The target is a bacterial BON domain-containing protein, possibly just one domain of it. The binding site spans several strands, neighbouring loops and part of a helix.

Target sequence: MSDEVCRYELNRKVRNILVSHNADMTKISYTSSNRTVCIYGSLWNNNNTDFNMSTVKALVSDLMNIPRVNSIQFDLDNWVIVADPGELVVMKGKESEMLPWGKDKNDPFL

Starting 74-residue minibinder: GKISLAKLARSLLRKYGRPLGYIEFDDGTKYEFDYKNDKLNAVNDKDPNPEVDDNYEVEIKVYDGKLYLKLTKQ

This is the structural model for those sequences.
Amino acid sequence: MSDEVCRYELNRKVRNILVSHNADMTKISYTSSNRTVCIYGSLWNNNNTDFNMSTVKALVSDLMNIPRVNSIQFDLDNWVIVADPGELVVMKGKESEMLPWGKDKNDPFL
Amino acid sequence: GKISLAKLARSLLRKYGRPLGYIEFDDGTKYEFDYKNDKLNAVNDKDPNPEVDDNYEVEIKVYDGKLYLKLTKQ
Repeated sequence: MSDEVCRYELNRKVRNILVSHNADMTKISYTSSNRTVCIYGSLWNNNNTDFNMSTVKALVSDLMNIPRVNSIQFDLDNWVIVADPGELVVMKGKESEMLPWGKDKNDPFL
Repeated sequence: GKISLAKLARSLLRKYGRPLGYIEFDDGTKYEFDYKNDKLNAVNDKDPNPEVDDNYEVEIKVYDGKLYLKLTKQ
């Protein structure tokens, strides 16, 4: 069996799942290799709104259920997702802009 | 679901490739990673490894070469 055919099938399934949940495909990317899927970029609704939590959980669950996927990794800017067998946690994430050195060395969040 | 704070921290450390500065909750509780013992330590004598869930938002900042996390309950 060809690994290239399996990769094409995985990529098509990932794309179809993202599209079916109305993800903005201009802001999210994915790769698959050796039955591993990596999702990266930002996860936004097509209408420039936040997904609600239940929709993100459903989207992630669909991705986890793709047949013959050994591992799925999420590297998103606006969501923090930990997805292991039997364990799914989805949190909103926010990356702060880097500040110049010095001014808030004792409290990087102020 | 739920995960331990240590598991969340390790996931984000892997993503950013930086050592942990600290994790702070909105009540001021802070955690540091004890690399010698491979565990989190609470700075102010709280539960050393609390669980967190999807009711939190996490703010992530790379500052002075270290990763800082702030967790705010929604």

Structures and outcomes here are computed, not measured. Each trial mutates the template, the best binder so far, and is compared with it. Target residues are marked as such; all others are the binder's.

Q: Would arginine 14 to tyrosine with isoleucine 60 to glutamate give a better binder?

A: No, a predicted equivalent, so the template stays. Helix residue 14 gives up only a faint contact. Ile60, in strand 4, forms backbone hydrogen bonds with target Lys94 and Ser96, whereas Glu60 only grazes them. These losses do not explain the tie.

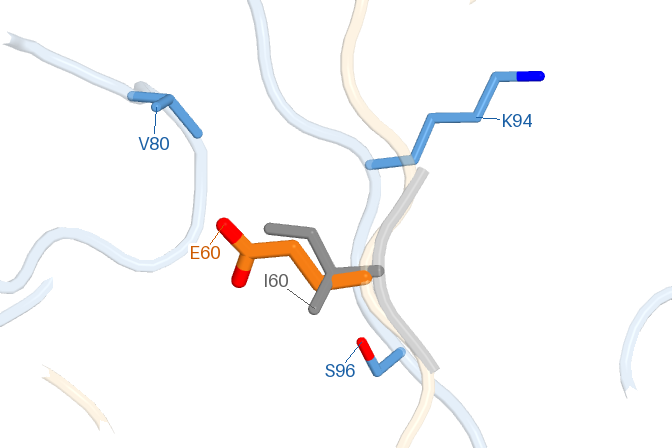
Isoleucine 60 to glutamate near target Val80, Lys94 and Ser96, with the old side chain gray, the new orange and the target blue. In every panel, a dashed line is a polar contact in that particular model; the text counts only contacts that most of the models share.

Q: How would isoleucine 60 to arginine change engagement with the target?

A: It strengthens predicted engagement and becomes the template. Arg60 keeps the strand pairing, lies against target Val80 and Glu95, and hydrogen-bonds to the backbone of target Leu76 and Asp77. Its long reach and positive, hydrogen-donating tip probably suit this acidic patch.

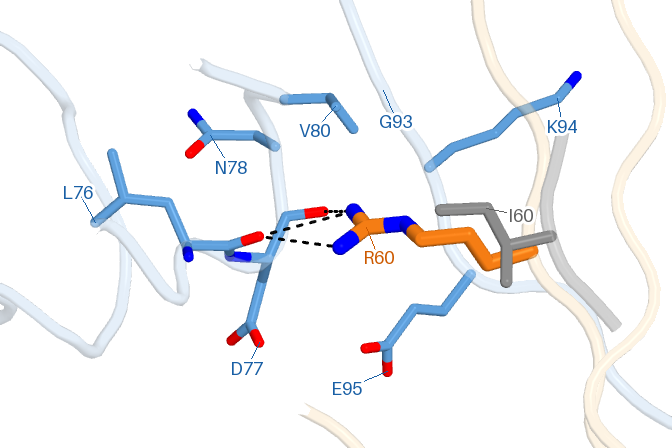
Isoleucine 60 to arginine near target Leu76, Asp77, Val80 and Glu95.

Q: Is binding lower or higher after glutamate 32 to methionine and aspartate 54 to glutamate?

A: Neither; the prediction is essentially the same, and the template stands. Residue 32, in strand 2, makes no lasting contact either way. Loop residue 54 keeps its salt bridge to target Lys57 while trading contact with target Met53 for Val89 and Val90.

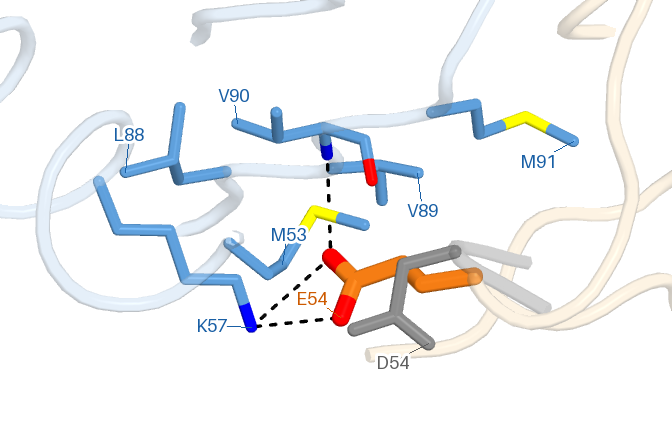
Aspartate 54 to glutamate near target Met53, Lys57, Val89 and Val90.

Q: Will lysine 7 to glutamine with valine 58 to alanine let the binder engage more strongly?

A: No, less strongly in the model, so neither is kept. Neutral Gln7 loses the helix's salt bridges to target Asp84 and Glu87. Ala58 still pairs strand 4 with the target but no longer reaches target Val80 and Met91. Either loss could be responsible.

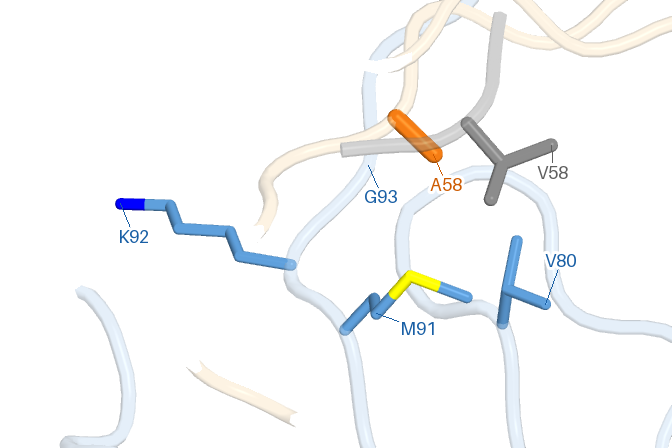
Valine 58 to alanine near target Val80 and Met91.

Q: How would binding shift with lysine 15 to arginine and tyrosine 68 to isoleucine?

A: It is not expected to shift, and the template stays. On the helix, Arg15 preserves lysine's hydrogen bond to the backbone of target Phe74 and meets target Asp75. In strand 5, Ile68 loses tyrosine's contacts with target Pro108 and Phe109, which may be dispensable or offset by Arg15.

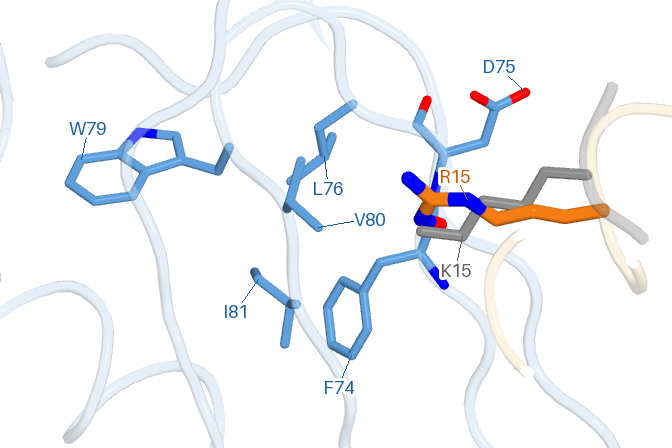
Lysine 15 to arginine near target Phe74 and Asp75.

Q: Would aspartate 54 to glutamate alone give a better binder?

A: No, an equivalent one by prediction, so Asp54 remains. Contact with target Met53 goes, but the salt bridge to target Lys57 survives. Either acid's length appears to serve.

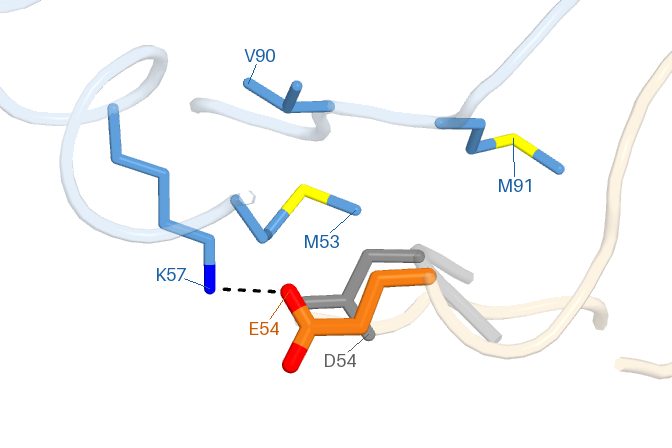
Aspartate 54 to glutamate near target Met53 and Lys57.

Q: How would arginine 60 to methionine change engagement?

A: It weakens modelled engagement and is dropped. Methionine retains the strand pairing and contact with target Val80, but cannot donate arginine's hydrogen bonds to target Leu76 and Asp77. Length without a polar tip seems insufficient.

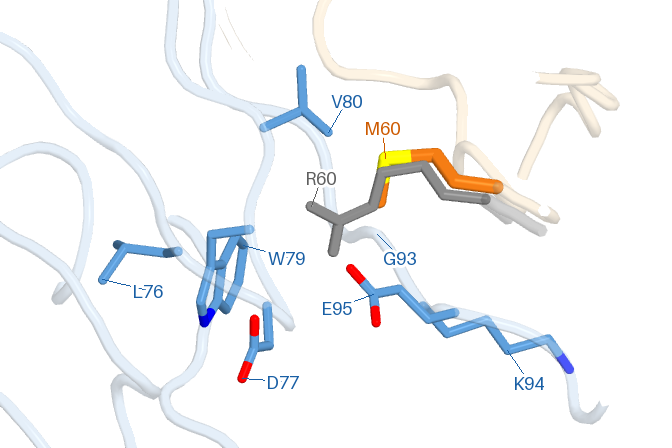
Arginine 60 to methionine near target Leu76, Asp77 and Val80.

Q: Is binding lower or higher after arginine 60 to valine and tyrosine 63 to glutamate?

A: Lower, as predicted, leaving the template in place. Val60 keeps only the backbone pairing. Further along strand 4, Glu63 loses tyrosine's contacts with target Trp101, Lys105 and Pro108 and merely brushes Met98. Both mutations strip away contacts, so their effects cannot be separated.

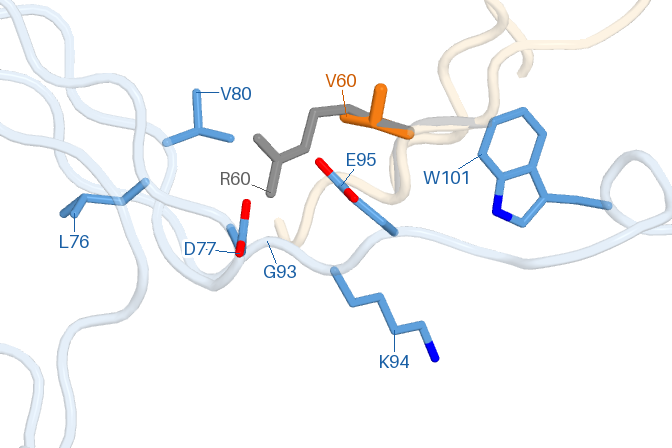
Arginine 60 to valine near target Leu76, Asp77, Val80 and Glu95.

Q: Will lysine 70 to arginine let the binder engage more strongly?

A: No, about as strongly in the model, and it is not adopted. Both side chains extend from strand 5 to rest on target Phe109. Arginine adds a hydrogen bond to that residue's backbone, apparently worth little.

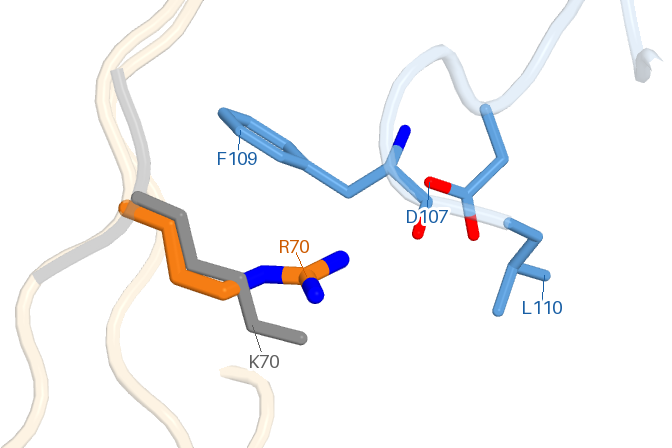
Lysine 70 to arginine near target Asp107, Phe109 and Leu110.

Q: How would binding shift with lysine 15 to glutamine and lysine 70 to arginine?

A: It is predicted to strengthen, and both enter the template. Gln15 keeps the hydrogen bond to target Phe74, adds one to the backbone of target Ile81 and leans on target Gln73. An amide can both donate and accept hydrogen bonds, which may suit exposed backbone. Arg14 also gains a salt bridge to target Asp84, replacing that of Lys7. Arg70 now hardly meets target Phe109 and made no difference alone, so Gln15 is the likelier cause.

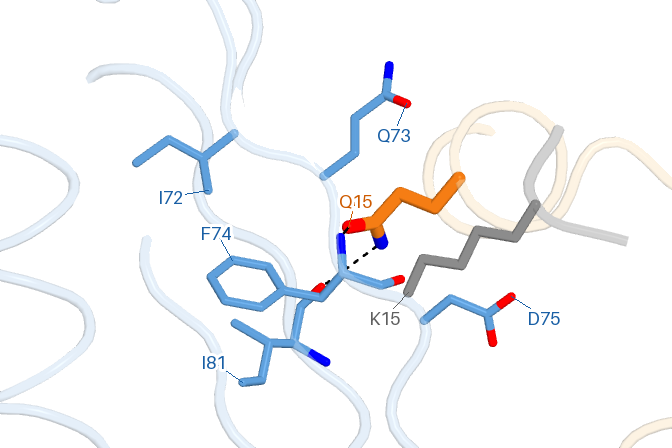
Lysine 15 to glutamine near target Gln73, Phe74 and Ile81.

Q: Would arginine 60 to isoleucine with tyrosine 63 to isoleucine give a better binder?

A: No, a far worse one by prediction, and both are discarded. In this template Arg60 forms salt bridges with target Asp75 and Glu95. Ile60 loses these and the backbone pairing, touching only target Val80. Residue 63 still meets target Pro108, so the contacts suggest position 60, without isolating it.

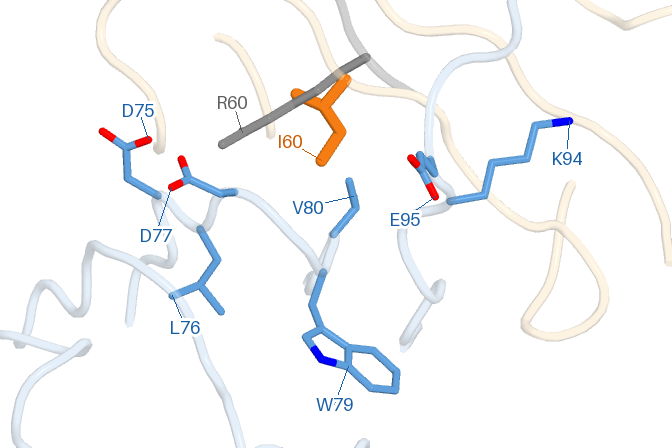
Arginine 60 to isoleucine near target Asp75, Val80 and Glu95.

Q: How would serine 11 to valine change engagement?

A: It weakens predicted engagement, so Ser11 stays. Both helix residues touch target Val82, but with valine, Gln15, Arg60 and Tyr63 each lose contacts. The bulkier branch may nudge the binder out of position.

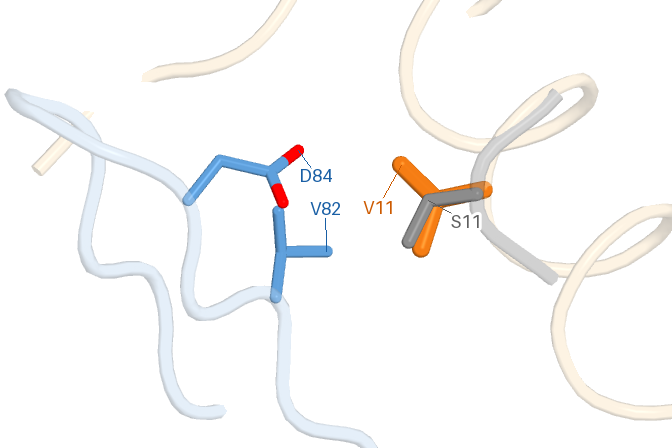
Serine 11 to valine near target Val82 and Asp84.

Q: Is binding lower or higher after isoleucine 3 to serine and lysine 7 to arginine?

A: Much lower in the prediction, and the template holds. In the opening loop, Ile3 covers target Val82, Glu87 and Val89; Ser3 hydrogen-bonds to Glu87 but leaves both valines. Arg7 keeps lysine's salt bridge to target Glu87, making lost hydrophobic contact the more plausible cause.

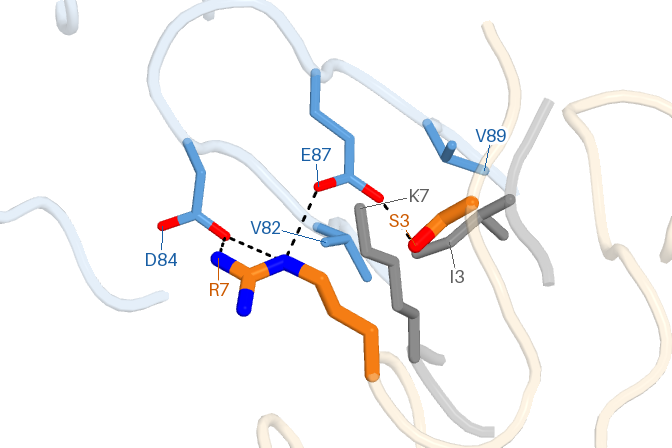
Isoleucine 3 to serine and lysine 7 to arginine near target Val82, Glu87 and Val89.

Q: Will tyrosine 56 to alanine let the binder engage more strongly?

A: No, far less strongly in the model, so Tyr56 stays. Either residue only skims target Met91 and Lys92, so direct contacts do not explain this. Ile3 and Gln15 lose contacts, suggesting that this strand 4 ring supports the binder's shape.

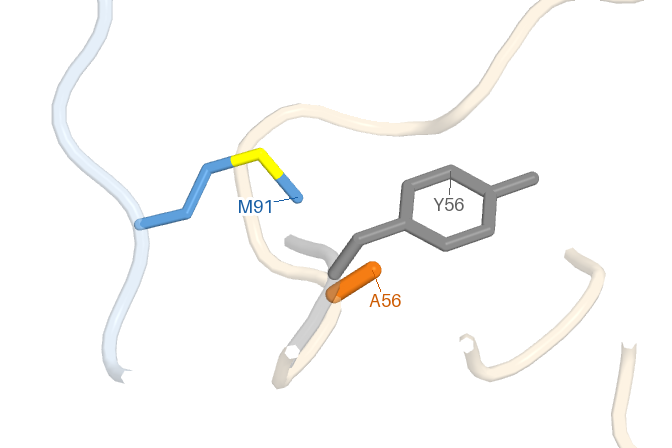
Tyrosine 56 to alanine near target Met91.

Q: How would binding shift with glycine 1 to serine and valine 43 to leucine?

A: It is expected to strengthen, and both join the template. Ser1, like glycine, sits lightly by target Leu88 and Val89, while loop residue 43 stays off the interface. Glu57 gains contact with target Lys94, but neither mutation's own contacts account for the improvement.

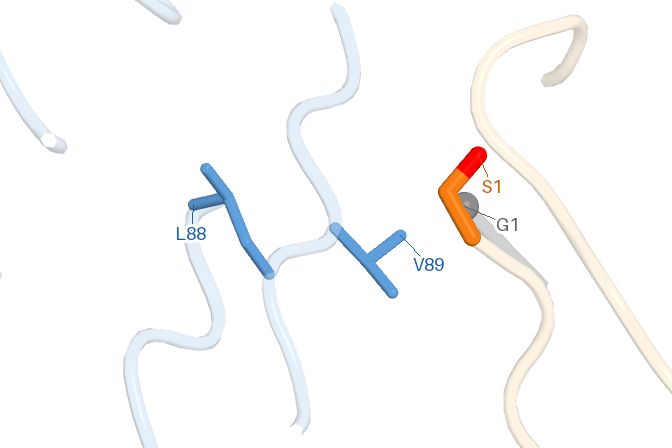
Glycine 1 to serine near target Leu88 and Val89.

Q: Would lysine 2 to leucine with isoleucine 3 to valine give a better binder?

A: No, a much worse one by prediction, and neither is kept. Leu2 loses lysine's faint contacts with target Glu87 and Val89. The shorter Val3 reaches target Val89 but not Val82 or Glu87. Isoleucine's extra length may matter, though position 3 has not changed alone.

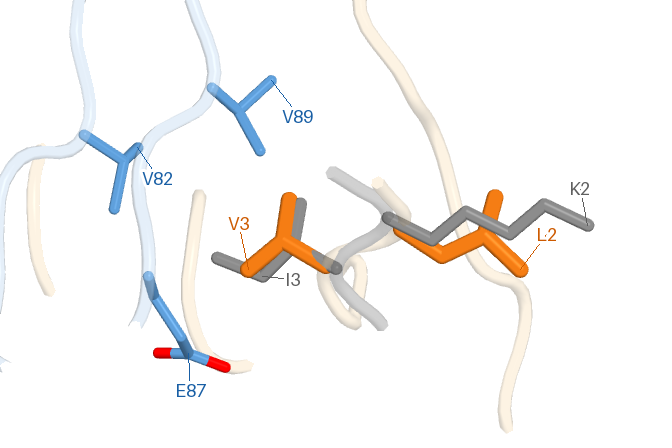
Isoleucine 3 to valine and lysine 2 to leucine near target Val82, Glu87 and Val89.

Q: How would serine 1 to tryptophan with tyrosine 56 to tryptophan change engagement?

A: It greatly weakens modelled engagement, so the template stays. Trp1 settles against target Val89 and Met91, while Trp56 remains as marginal as tyrosine. Ile3 leaves target Val82, and Asp54 loses its hydrogen bond to target Val90. Either large ring might displace better contacts.

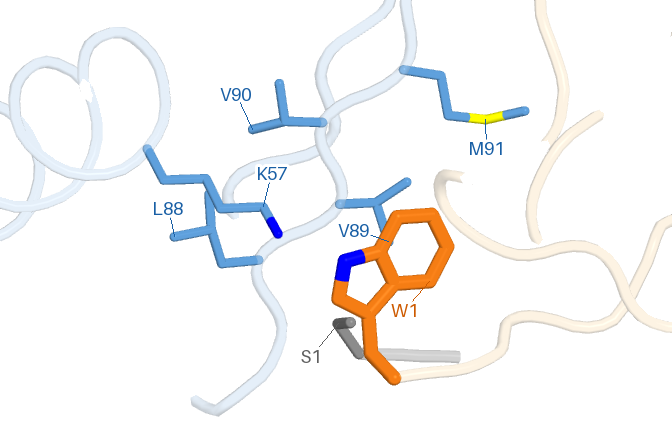
Serine 1 to tryptophan near target Val89 and Met91.

The best design carries Ser1, Gln15, Leu43, Arg60 and Arg70. It is predicted to bind far better than the start, with a confidently modelled interface.

Final sequence: SKISLAKLARSLLRQYGRPLGYIEFDDGTKYEFDYKNDKLNALNDKDPNPEVDDNYEVERKVYDGKLYLRLTKQ

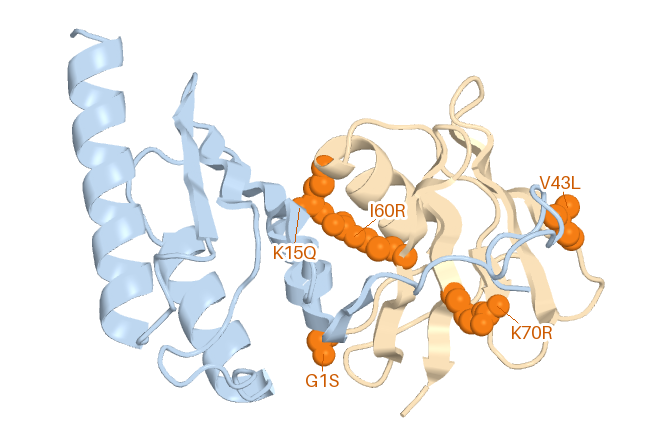
The final complex, with the target pale blue, the binder pale orange and side chains that differ from the start as orange spheres.

The predictions favor a binder whose strand 4 pairs, through residues 58 and 60, with the backbone of target Lys92, Lys94 and Ser96. The clearest preference is arginine at 60, facing target Asp75, Asp77 and Glu95. Glutamine at 15 appears to suit the backbone of target Phe74 and Ile81. Evidence from paired mutations supports isoleucine at 3 over target Val82 and Val89, a positive residue at 7 beside target Glu87, and valine at 58 against target Val80 and Met91. Position 54 accepts either acid opposite target Lys57, and 70 accepts lysine or arginine.

The predictions also favor keeping the small Ser11 and the seemingly peripheral Tyr56. They argue against hydrophobic replacements for Arg60 and, less certainly, against shortening residue 3 or placing tryptophans at both 1 and 56.